Interviewer: The target is a short-chain dehydrogenase from Bartonella. Its site spans helices, strands and loops, mixing hydrophobic and polar side chains.

The target sequence is: MKKKNPHYRYLIVGGTGMLAPLCQSLEPKEVIIAARFLSHKVQFEALQKQHMCIPLDYDCATSRTQFLEAVSQWRDLKYCILWLHSPAHAFSCALIEQLALLPHPPCILHIFGSNIHDQMIIECARKNKIDFIPIHLGQQTTSKGLRWLTHKEISQQILDTIKHHMKKQNV

The starting design, a 73-residue minibinder, is: GEKAPNPLSAADRRELEASMREVEEAVRKGDKKKAKESIERYLWMLWFYYEDGKLSSEEYKRYVEKLFAVIDQ

A model of the two together, with the target as the first chain:
């Protein structure tokens, strides 16, 4: 058998633009990026220079099935960062179920917009006994009113969450 | 670049070529849904060849770039 050693520690699904700073802050050999490639070709090609990028179209049943098969091979995953819009939340649950079958399931950081119902996904994670951390995108109050967090600020929040979770696991 | 430890066989290459022809046909006919599905099938074939050691990471990325050039026509 001539398989490459599975060494990915981070799976990042969605958000090729928003999560690009996160991808760039992590060791390239430890990161696998999954995203729609047709609508984000320029960003996909840029990330592919340093990272392994796998196409995922969660509106396509074949793509979903093949992705879940690929995920079953990534036995060293520690964190899975999911940026999936609400129509894809059924796929979030399917992915959680697949990840829970790994010998050492990763912790899931699921990013939500401010108006997303997340109780169903949280219950899916609880039922499957996988660590789950919801991250809700928010606005920041400034002297000129409200503004959205930058992609760097979002990425830093995710990194800080990961570091905090790592410390709790070592206690 | 680094070569794959178990390069694509002639049969593997024929399967890739057949899959690419499906992509090209769907694109030519303007069938957007079939083009998208055939593109996904081709890309997943590339991924599993890479995972099986039949493509290096560099070769995988170059096949992906060639595919984007084909669909950008």
């Amino acid at each position: 058998m001539k398989k490459k050693n599975p060494h990915y520690r981070y799976l990042i699904v969605g958000g090729t633009g928003m999560l690009a700073p996160l991808c760039q802050s992590l060791e390239p050999k430890e990161v696998i990026i999954a995203a729609r490639f047709l609508s984000h070709k320029v960003q996909f090609e840029a990330l592919q220079k340093q990272h392994m990028c796998i196409p995922l179209d969660y509106d396509c049943a074949t793509s979903r099935t093949q992705f879940l098969e690929a995920v079953s091979q990534w036995r060293d995953l520690k964190y899975c960062i999911l940026w999936l819009h609400s129509p894809a939340h059924a796929f979030s649950c399917a992915l959680i179920e697949q990840l829970a079958l790994l010998p050492h399931p990763p912790c899931i950081l699921h990013i939500f917009g401010s108006n997303i119902h997340d109780q169903m996904i949280i219950e899916c994670a609880r039922k499957n006994k996988i660590d789950f951390i919801p991250i809700h995108l928010g606005q920041q109050t400034t002297s000129k009113g409200l503004r959205w967090l930058t992609h760097k600020e979002i990425s830093q929040q995710i990194l800080d969450t990961i570091k905090h979770h790592m410390k709790k696991q070592n206690v | 670049g680094e070569k794959a430890p178990n390069p694509l066989s002639a049969a593997d290459r024929r399967e890739l070529e057949a899959s690419m022809r499906e992509v090209e046909e769907a694109v030519r006919k303007g069938d957007k849904k079939k083009a998208k599905e055939s593109i996904e099938r081709y890309l997943w074939m590339l991924w599993f060849y890479y995972e099986d050691g039949k493509l290096s990471s560099e070769e995988y990325k170059r096949y992906v770039e060639k595919l984007f050039a084909v669909i950008d026509q």

How are the candidates judged?

Designer: Each mutated binder is compared with the parent, the best design so far. All structures and binding outcomes here are computed, not measured.

Interviewer: Describe the binding consequence of Trp44→Lys.

Designer: Decline, and a large one is predicted. In the parent, Trp44 on helix 2 lies against the target's Ile54, Gln66, Phe67 and Ala70. With lysine, no reliable complex emerges, probably because a slim, charged chain cannot cover this mostly hydrophobic patch.

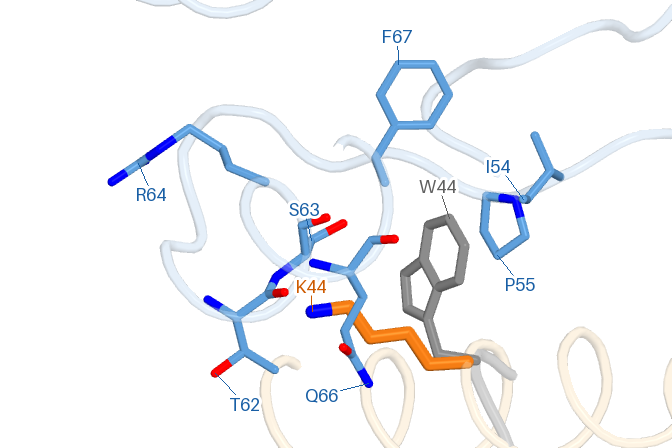
Trp44→Lys overlaid on the parent's pose, with the old side chain gray, the new one orange, and target residues including Ile54, Gln66 and Phe67 blue. Throughout, dashed lines are the polar contacts of just the one model drawn; the discussion ignores those that don't recur across predictions.

Interviewer: Does Tyr60→Trp make the association less stable?

Designer: Yes, far less stable in the prediction. Tyr60, on helix 3, touches target Met52 and hydrogen-bonds to the backbone of target Cys53. The tryptophan candidate has no convincing placement, so the double ring may be too bulky here.

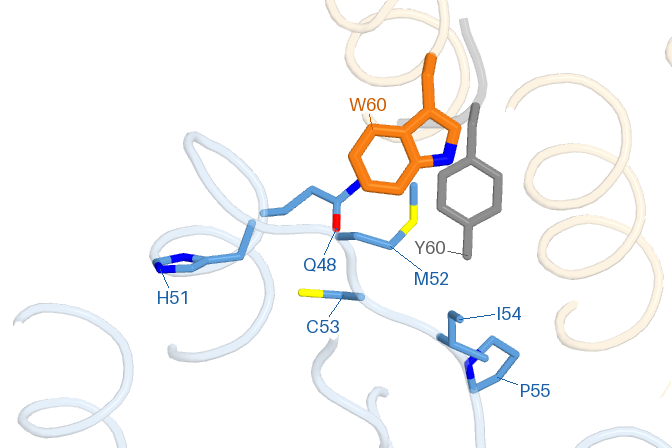
Tyr60→Trp beside target Gln48, Met52 and Cys53.

Interviewer: Would Trp47→Tyr make the binder better?

Designer: Probably, yes, by the predictions. On helix 2, Trp47 meets the target's Ile32, Met52, Ile54 and Trp74. Tyrosine trades Met52 for target Ala70 and adds a hydrogen bond to Trp74, while binder Ser57 also leaves Met52. An aromatic ring with a polar tip seems to suit this pocket. This becomes the parent.

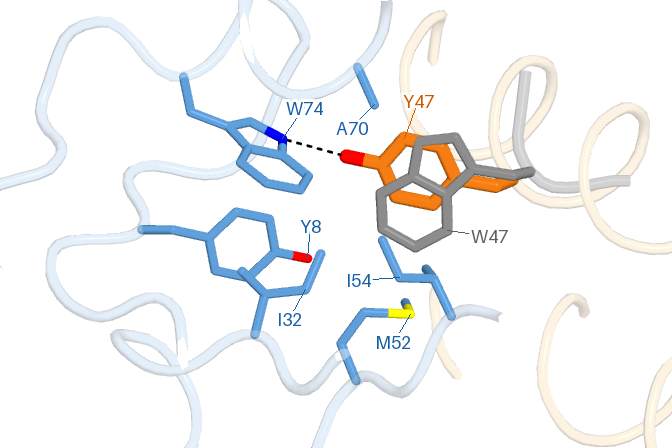
Trp47→Tyr among target Ile32, Ile54, Ala70 and Trp74.

Interviewer: Is Tyr47→Ile deleterious to binding?

Designer: Yes, it is predicted to be severely deleterious, with no dependable binding mode. Isoleucine is hydrophobic but lacks the ring and hydroxyl, so it presumably cannot both fill the pocket and reach target Trp74.

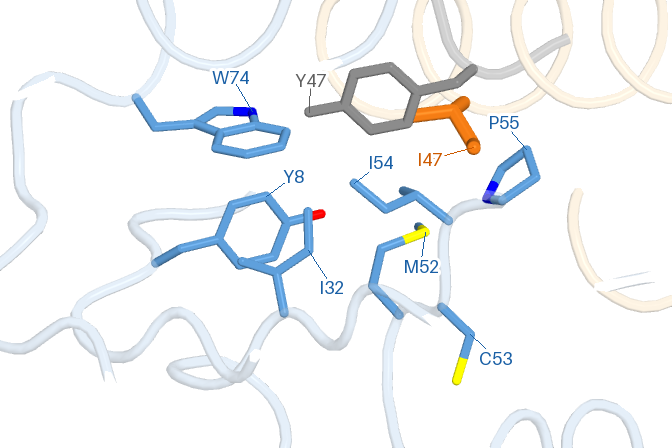
Tyr47→Ile among target Ile32, Ile54 and Trp74.

Interviewer: Does Phe68→Lys sacrifice binding strength?

Designer: Yes, much of the predicted strength goes. Phe68, on helix 3, nestles among the target's Phe37, Lys41, Phe44 and Glu45. The lysine candidate cannot be placed with confidence, plausibly because it removes aromatic packing and brings a positive charge near Lys41.

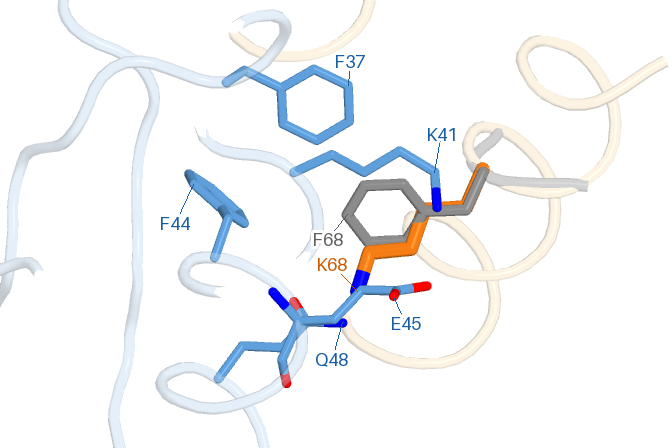
Phe68→Lys overlaid on the parent's pose, near target Phe37, Lys41 and Phe44.

Interviewer: Would Tyr60→His hurt the binder's grip?

Designer: No, it is expected to improve it. Histidine stays against target Met52 but gives up the bond to target Cys53. Binder Glu51 gains a hydrogen bond to target Tyr8, and binder Lys61 meets target Lys49, while the binder's Ile39 and Phe48 lose some contacts. Given tryptophan's result, a smaller ring may let the helices settle better. His60 joins Tyr47 in the parent.

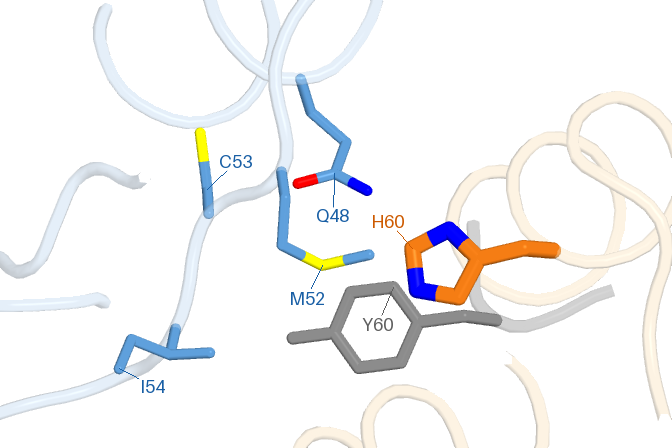
Tyr60→His beside target Met52 and Cys53.

Interviewer: What does Lys36→Met do to binding?

Designer: Decline, a steep one as modelled. Lys36, on helix 2, forms a salt bridge with target Asp57. Methionine still touches target Leu38, but the bridge disappears and the binder shifts. The charge pair appears to help position the helix.

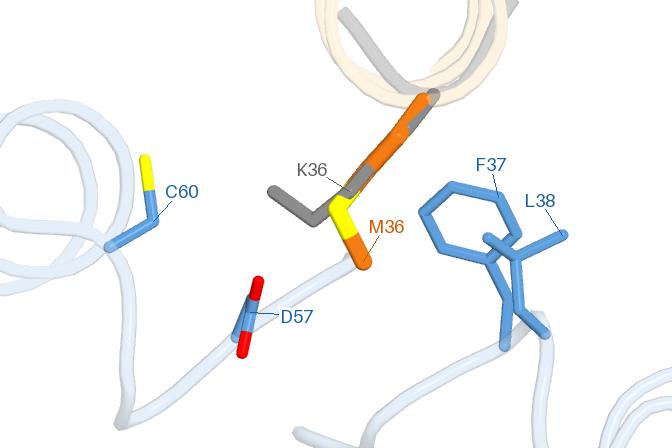
Lys36→Met near target Leu38 and Asp57.

Interviewer: Does Tyr47→Leu destabilize the association?

Designer: Yes, computed stability falls sharply. Leucine keeps contact with the target's Ile32, Met52 and Ile54 but cannot hydrogen-bond to its Trp74. Binder Glu51 bonds there instead, and binder Glu40 loses its bond to target Ser63. Hydrophobic contact alone seems insufficient.

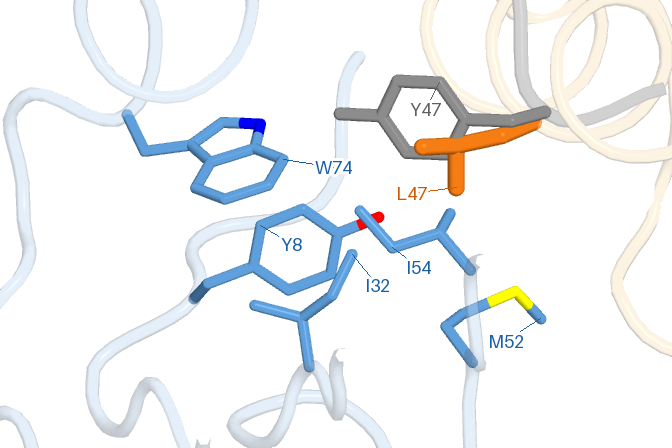
Tyr47→Leu among target Ile32, Met52, Ile54 and Trp74.

Interviewer: Would Tyr47→Val make a better binder?

Designer: Probably not; the prediction looks far worse. Of tyrosine's partners, valine keeps only target Ile54, and the binder's Glu51 and Glu40 change hydrogen bonds as they do with leucine. Valine is likely too short to span the pocket.

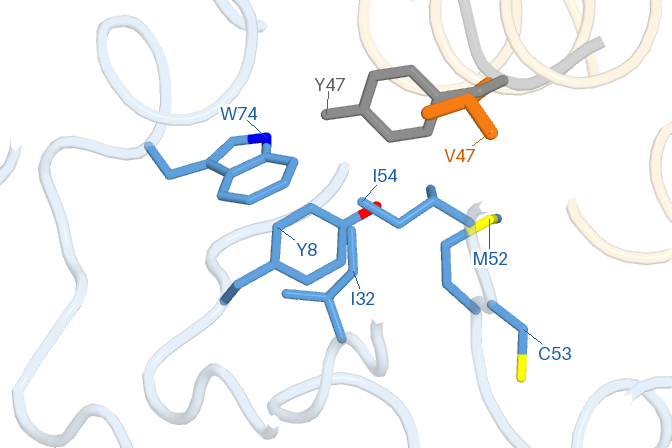
Tyr47→Val among target Ile32, Ile54 and Trp74.

Interviewer: Is Trp44→Tyr deleterious?

Designer: Yes, strongly so in the model. In this parent, Trp44 covers the target's Ile54, Pro55, Gln66, Phe67 and Ala70. Tyrosine yields no trustworthy complex, suggesting that this patch needs a broader surface than one ring offers.

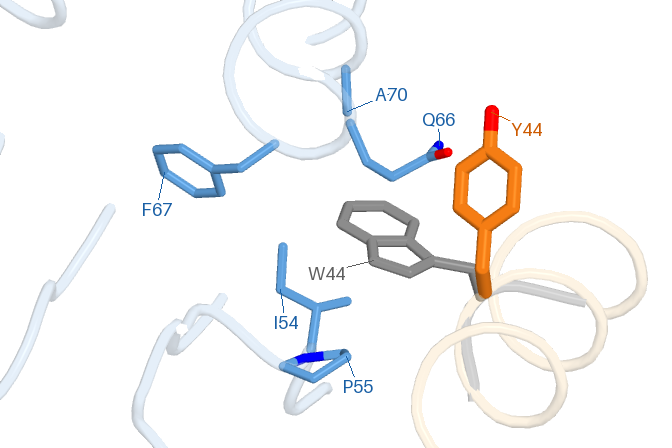
Trp44→Tyr overlaid on the parent's pose, near target Ile54, Pro55 and Phe67.

Interviewer: Does Asp52→Glu cost any binding strength?

Designer: No, predicted strength is about the same. Neither side chain makes lasting contact with the target from this helix 2 position, and the charge is unchanged. The parent keeps Asp52.

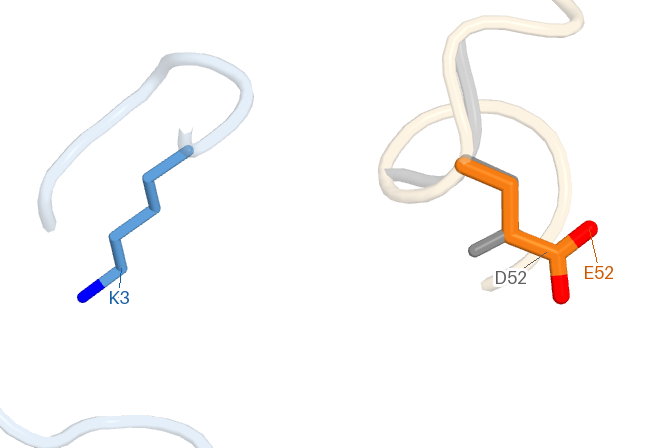
Asp52→Glu with target Lys3.

Interviewer: Would Lys61→Arg loosen the grip?

Designer: No, binding is expected to hold steady. On helix 3, both long, positive side chains rest against target Lys49, so arginine appears to add nothing. Lys61 stays.

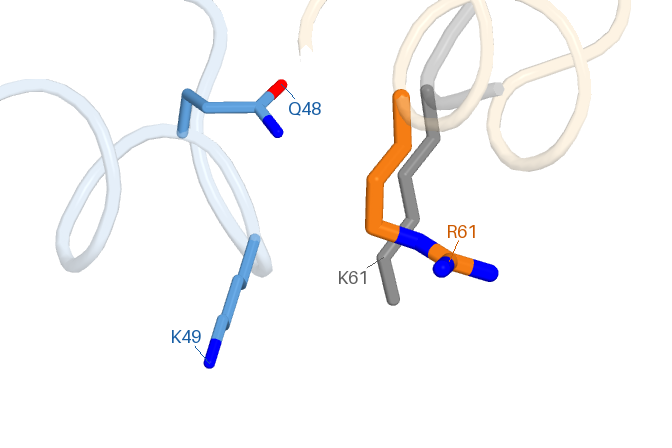
Lys61→Arg beside target Gln48 and Lys49.

Interviewer: Sum up the effect of Ile39→Gly.

Designer: Improvement, as predicted. Ile39, on helix 2, presses on target Phe37, which glycine only grazes. However, binder Leu67 now reaches Phe37, and binder Ile71 reaches target Leu38. Glycine usually destabilizes helices, but removing bulk here may let helix 3 approach the target's loop. Gly39 is carried forward.

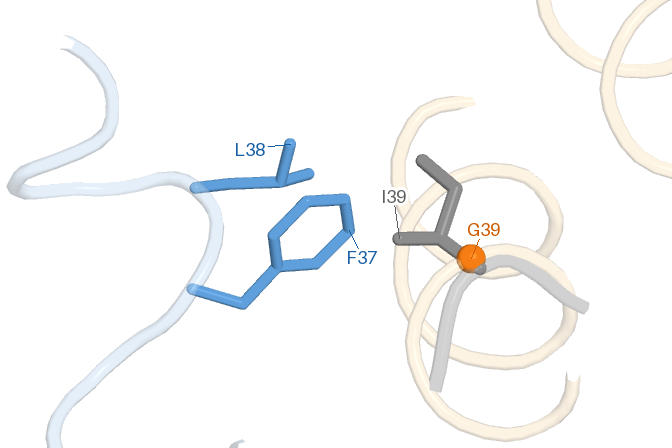
Ile39→Gly beside target Phe37 and Leu38.

Interviewer: Does Trp44→His make the complex less stable?

Designer: Yes, it is computed to be much less stable, and no clear bound arrangement appears. Histidine is smaller and more polar than tryptophan, probably a poor cover for the target's Ile54, Pro55 and Phe67.

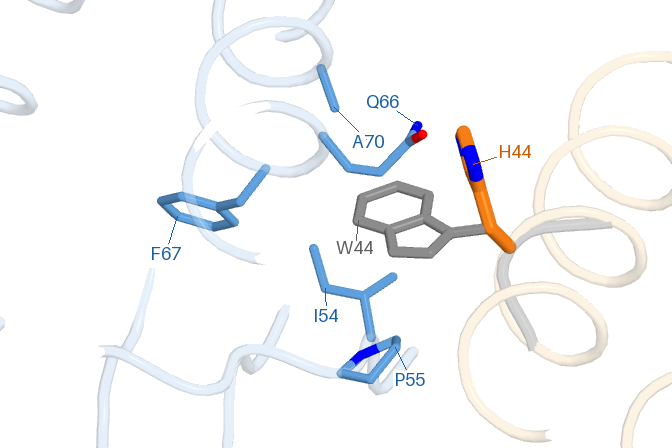
Trp44→His overlaid on the parent's pose, near target Ile54, Pro55 and Phe67.

Interviewer: Would Trp44→Tyr make the binder better now that the parent carries Gly39?

Designer: Probably not; again the prediction is far worse, with no credible placement. Gly39 apparently cannot compensate for losing tryptophan's broad contact with that same patch.

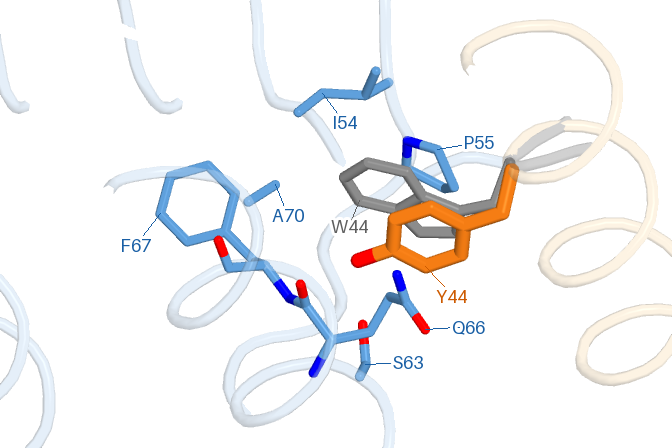
Trp44→Tyr overlaid on the parent's pose, near target Ile54, Gln66, Phe67 and Ala70.

Interviewer: Is Ala35→Leu deleterious to binding?

Designer: No, it is predicted to be advantageous. Ala35, on helix 2, only brushes target Phe37, whereas leucine rests on target Leu38. Binder Lys36 leaves Leu38 and binder Leu67 leaves Phe37, but the new hydrophobic pairing plausibly outweighs those losses. The mutation is kept.

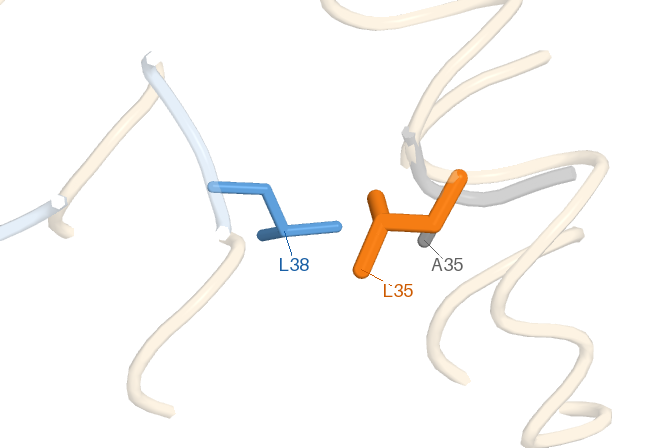
Ala35→Leu beside target Leu38.

Interviewer: Which candidate is best overall?

Designer: The one carrying Ala35→Leu/Ile39→Gly/Trp47→Tyr/Tyr60→His. Its predicted binding is far better than the starting design's, and its interface is modelled with confidence.

Its sequence is: GEKAPNPLSAADRRELEASMREVEEAVRKGDKKKLKESGERYLWMLYFYYEDGKLSSEEHKRYVEKLFAVIDQ

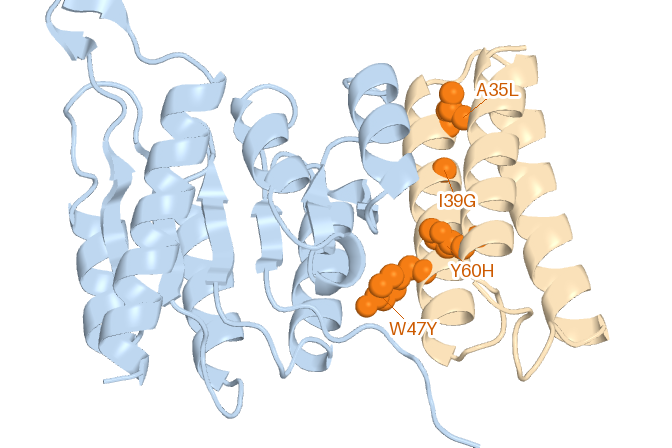
The whole complex, with the target pale blue, the binder pale orange, and side chains that differ from the start as orange spheres.

Interviewer: What does this target want from a binder?

Designer: The predictions favor an aromatic core: Trp44 over the target's Ile54 and Phe67, Tyr47 against its Ile32 and hydrogen-bonded to its Trp74, and Phe68 beside its Phe37 and Phe44. They also favor a positive charge at binder position 36, facing target Asp57. Around these, they prefer a compact ring at position 60, leucine at 35 and glycine over isoleucine at 39.

They argue against lysine at 44 or 68, smaller rings at 44, aliphatic side chains at 47, tryptophan at 60 and losing the salt bridge at 36. The charge-preserving mutations at 52 and 61 make little predicted difference.